# Binder edits against an ABC transporter ATPase: a walk through the trials

Our target is the ATPase component of an ABC-type lipoprotein export system from Piscirickettsiaceae; the sequence may be one domain of it.

Target sequence: MTNPTSLFKTKSIYASGMGNPISLRLSAGQIGMISGESGSGKSQFLKALADLIEHQGETFVLDNQAWLDQRKILPAHWRKKVMYFSAETAWWLDKISAHFNEPLSDETLSAIGLERRLFEQNPDQLSSGEKQRFALLRGLAYQPTVLLLDEITANLDPKTEQQVEQLIQDYVQQHQACALWISHDPQQQTRLASSALHWQFSATAEGDA

Starting binder: MEEKRKELKKLIREAVKNLNNPKELIKLGKKIKKLVEENPELTRSDPPFEIMIDQLMKKVEEIEKK

Every structure and every verdict on binding in this talk comes from computation, not from experiment.

## Trial 1: D46E + P48L + F49I

We begin with three edits to the binder. D46, in the loop before helix 3, hydrogen-bonds to the backbone of the target's A90, packs against that residue and forms a salt bridge with the target's R138. P48 and F49 are both in helix 3: P48 touches target R138 and Y142, F49 target A90 and W92.

The triple edit is a poorer predicted binder, so the starting design remains the best design so far. The model gives no trustworthy placement for the new side chains, so we can't read their contacts. One possible factor is that isoleucine lacks the aromatic ring F49 offers W92, but the three edits can't be separated.

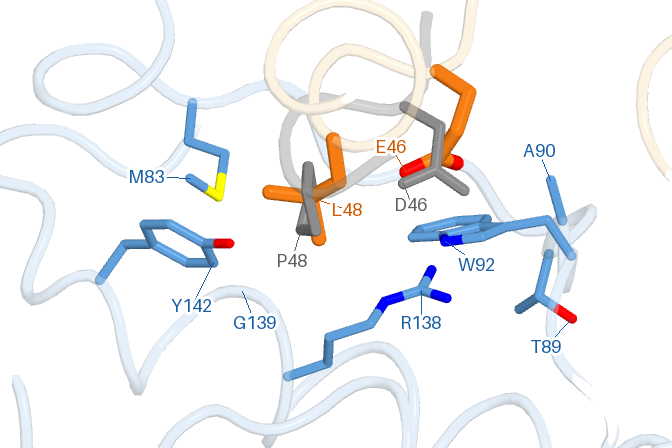
D46E + P48L beside target residues M83, T89, A90, W92, R138, G139 and Y142, with old side chains in gray, new ones in orange and the target in blue. Throughout, dashed lines are the polar contacts of just the one model drawn; the text goes by what most predictions agree on, which may be fewer bonds.

## Trial 2: P47M + M52V

Both edits are in helix 3. P47 packs against the target's M83, and M52 against its W92.

Together they are expected to reduce affinity, and we keep the starting design. Again the modelled pose is too uncertain to show what M47 and V52 touch. Methionine's bulk at 47 may fit poorly, though this pair can't tell us which edit matters.

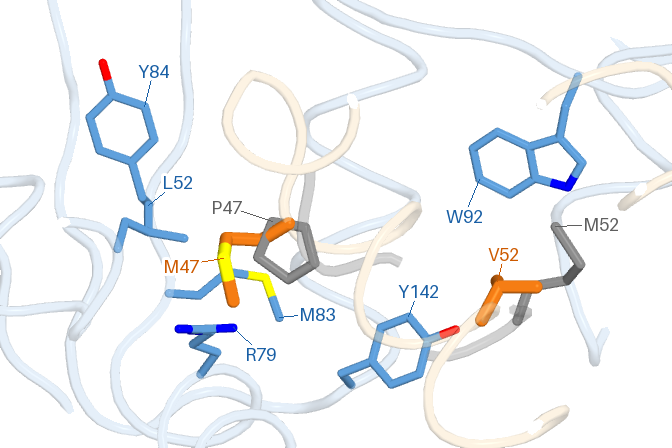
P47M + M52V, drawn with target residues L52, R79, M83, Y84, W92 and Y142.

## Trial 3: R13K + R44E

R13, in helix 1, hydrogen-bonds to the backbone of the target's W92 and forms a salt bridge with its D94. R44, in the loop, packs on target L52 but sits near R79, a like charge.

This time the expected affinity is essentially unchanged, and the edits are not carried forward. K13 keeps the salt bridge with D94 but loses the hydrogen bond to W92. E44 now pairs with R79, as opposite charges should. Perhaps that gain offsets the loss.

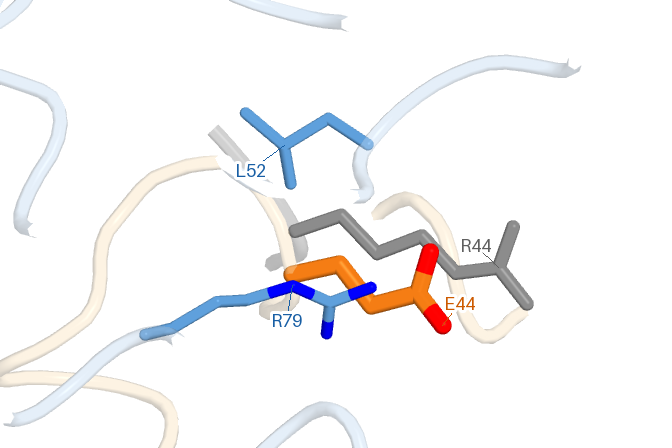
The R44E edit beside target residues L52 and R79.

## Trial 4: S45H

S45 is a small loop residue that comes only marginally near the target's L52 and Y84. Here it becomes histidine, alone.

The result is a better predicted binder, and S45H joins the best design so far. H45 packs against the target's E88. The likely reason is size: histidine reaches a surface that serine leaves largely untouched.

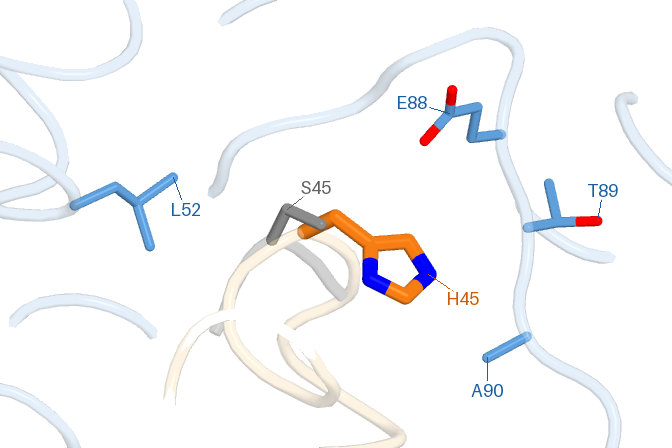
S45H with target residues L52, E88, T89 and A90.

## Trial 5: D46I

We return to D46, with its hydrogen bond to A90's backbone and its salt bridge to the target's R138. Now it changes alone, to isoleucine.

D46I is expected to reduce affinity, so D46 stays. I46 finds no lasting contact, and the whole modelled pose moves: I12 loses W92, H45 loses E88 and F49 loses A90. An uncharged side chain can't form a salt bridge with R138, which probably contributes.

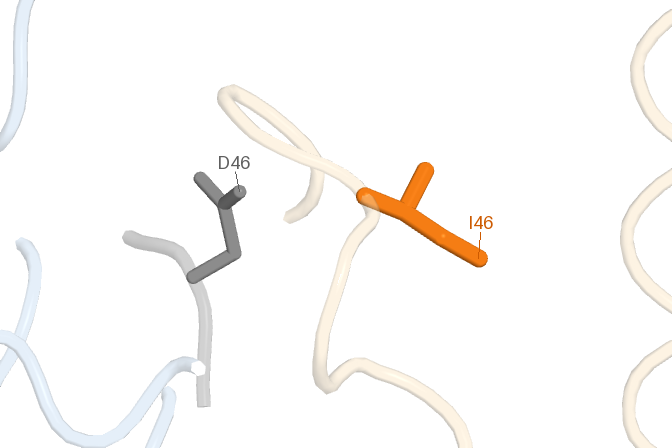
D46I, with the old binder laid onto the new pose; no target residue is close enough to be drawn.

## Trial 6: M52L

M52 packs on the target's W92. Leucine is also hydrophobic, and this is the only edit.

It makes a poorer predicted binder, and M52 is kept. With no dependable pose for L52 of the binder, the contacts don't explain why so modest a change should matter.

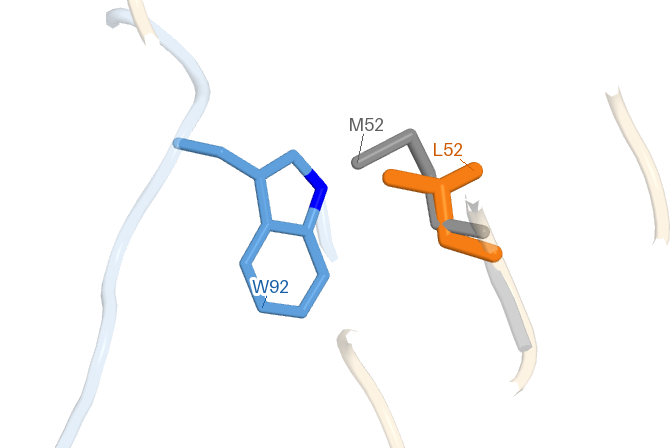
M52L facing target residue W92.

## Trial 7: R13L + R44A

In the best design so far, R13 hydrogen-bonds to the backbone of the target's W92, while R44 sits near the like-charged R79. Both arginines now become hydrophobic.

Expected affinity drops, and neither edit is carried forward. L13 packs on the target's L93 but gives up the hydrogen bond; A44 makes only marginal contact with target L52; H45 loses E88. Leucine has no polar group to replace what arginine offers, a plausible part of the cost.

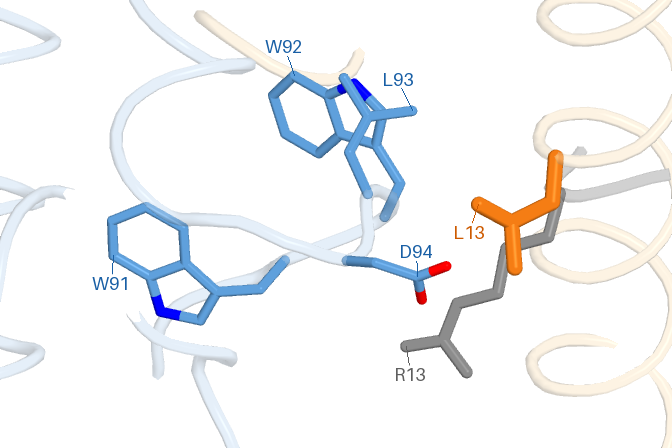
R13L near target residues W91, W92, L93 and D94.

## Trial 8: D46T + E50D

D46 holds its contacts with target A90 and R138. E50, in helix 3, packs on the target's R79 and forms a salt bridge with it.

The pair is a poorer predicted binder, and the best design so far stands. Neither new side chain can be placed reliably. Threonine is polar but uncharged, so losing the attraction to R138 may hurt; the shorter D50 may matter too.

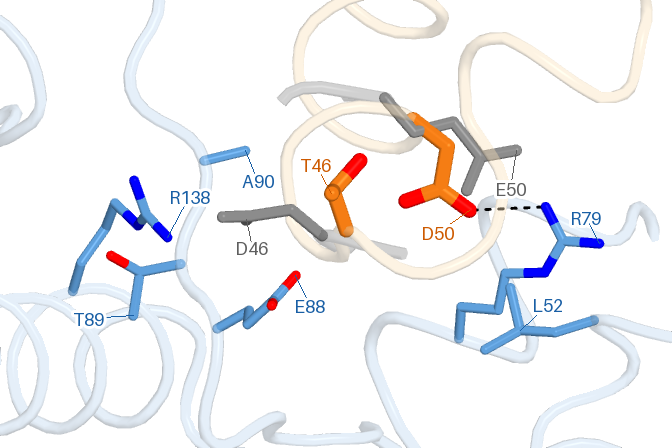
D46T + E50D with target residues L52, R79, E88, T89, A90 and R138.

## Trial 9: R13A + D46R + E50D

Three contacts are at stake: R13 with the backbone of W92, D46 with A90 and R138, and E50 with R79, all on the target.

This combination is expected to reduce affinity greatly, and nothing is kept. There is no reliable pose to inspect. Arginine at 46 would bring positive charge towards the target's positive R138, a likely source of repulsion, but the other two edits may share the blame.

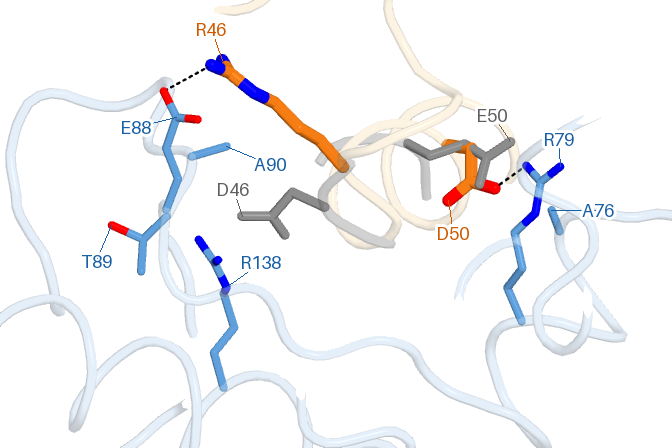
D46R + E50D beside target residues A76, R79, E88, T89, A90 and R138.

## Trial 10: I12K + P48N + D54Q

I12, in helix 1, packs on the target's W92. P48 packs on target M83, R138 and Y142. D54, further along helix 3, comes only marginally near target A76.

It is a far poorer predicted binder, and all three edits are dropped. The new contacts can't be read with confidence. Lysine places a charge where a hydrophobic side chain had met W92, which may be costly, though no single edit is isolated.

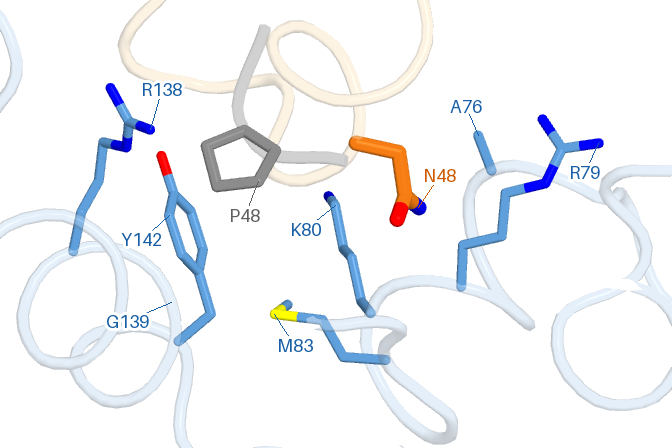
P48N with target residues A76, R79, K80, M83, R138, G139 and Y142.

## Trial 11: P48V + E50Q

The same P48 contacts are in play, along with E50's salt bridge to the target's R79.

The pair is expected to enhance affinity, and both edits enter the best design so far. V48 keeps R138 and Y142 but loses M83; Q50 has only slight contact with target L52 and R79. Nearby, R44 moves out of its like-charge clash with R79 and hydrogen-bonds to L52's backbone. H45 gains packing on T89, and its own backbone hydrogen-bonds to S86. These neighboring gains may outweigh the lost salt bridge.

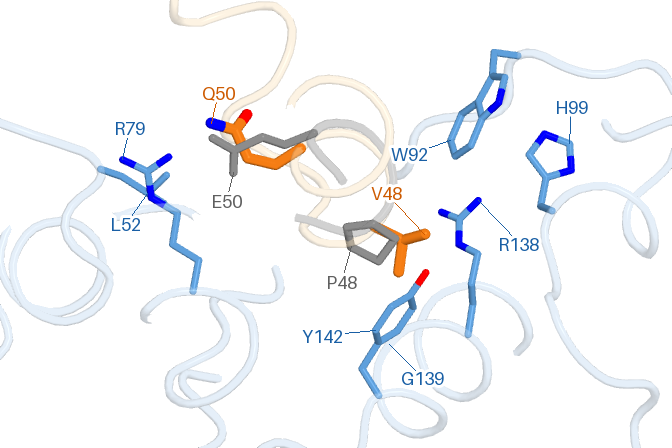
P48V + E50Q beside target residues L52, R79, W92, H99, R138, G139 and Y142.

## Trial 12: P47G

P47 now packs on the target's M83, Y84 and F85. Glycine removes that side chain, with no other edit.

P47G is a better predicted binder, and it is carried forward. The backbone of G47 hydrogen-bonds with the backbone of Y84. V48 regains M83, Q50 packs on L52 and I51 on R79. Glycine's small size probably allows a closer backbone approach.

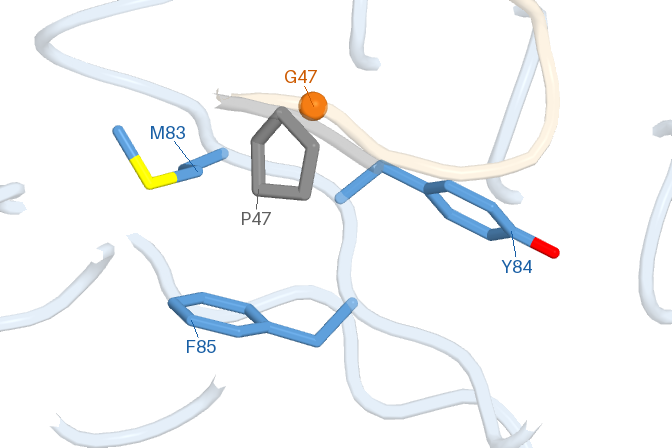
P47G with target residues M83, Y84 and F85.

## Trial 13: K9I + K17Y + T43A + R44Q

K9, in helix 1, hydrogen-bonds to the backbone of the target's W91. K17 and T43 have no steady target contact. R44 hydrogen-bonds to L52's backbone and packs on I53.

Together these edits are expected to enhance affinity, and all four are kept. I9 packs on W92 and Y17 on L93; A43 still touches nothing, and Q44 preserves both of R44's contacts. The added hydrophobic and aromatic contacts in helix 1 may help, but the edits aren't tested singly.

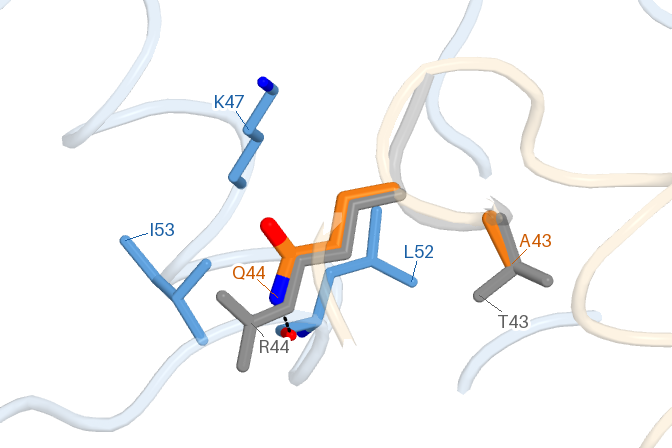
T43A + R44Q near target residues K47, L52 and I53.

## Trial 14: F49Y

F49 packs on the target's A90 and W92. Tyrosine keeps the ring and adds a hydroxyl; nothing else changes.

The prediction is a large loss of affinity, so F49 stays. Yet Y49 packs on the same two residues. The contacts don't explain the drop; the extra size or polarity may be poorly accommodated.

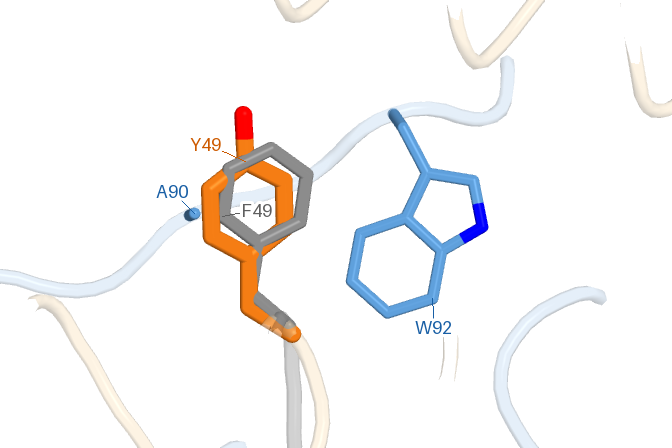
F49Y beside target residues A90 and W92.

## Trial 15: I12V + F49Y + M52V

F49Y returns with two companions. I12 and M52 both pack on the target's W92, and both become valine.

Now we have a better predicted binder, and all three edits are carried forward. V12, Y49 and V52 keep the old contacts, while Q44 loses I53. Perhaps the smaller valines make room for tyrosine, but the contacts alone don't prove it.

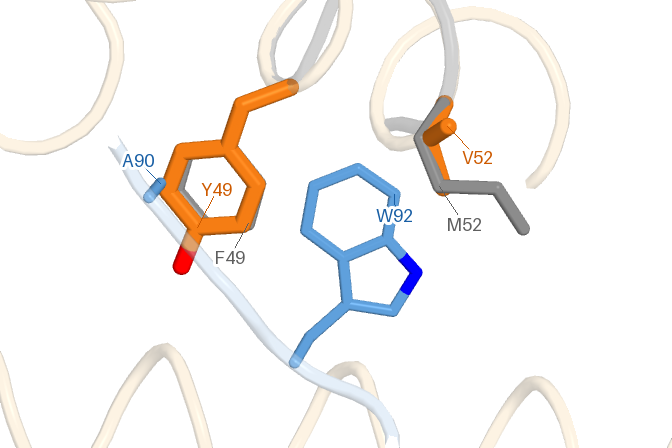
F49Y + M52V with target residues A90 and W92.

## The overall best design

The design from trial 15 is the overall best, with a far higher predicted affinity than the start.

Final binder: MEEKRKELIKLVREAVYNLNNPKELIKLGKKIKKLVEENPELAQHDGVYQIVIDQLMKKVEEIEKK

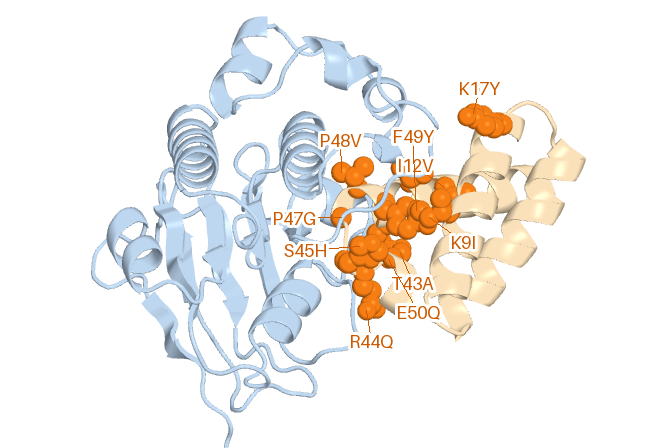
The whole final complex, with the target pale blue, the binder pale orange and the side chains that differ from the start shown as orange spheres.

## What this target wants from a binder

The predictions favor a hydrophobic patch around the target's W91, W92 and L93, met by I9, V12, V16, Y17, Y49 and V52 of the binder. These positions depend on one another: tyrosine at 49 is favored with valines at 12 and 52, not with isoleucine and methionine there. Avoid leucine at 52, and be wary of lysine at 12.

At 46, keep aspartate, which serves both A90 and R138. Every replacement tried does worse, though only isoleucine is tested alone. At 13, a positive side chain suits D94; leucine and alanine appear only in losing combinations.

Near the target's strands, glycine at 47 lets backbones pair, and histidine at 45 adds contact with E88. Valine at 48 and glutamine at 50 are favored as a pair, so their separate merits remain open. At 44, glutamine retains the bond to L52's backbone without arginine's positive charge near R79.

The broad lesson is to fill the tryptophan patch with well-matched hydrophobic side chains, preserve the charge partners of R138 and D94, and keep bulk away from position 47.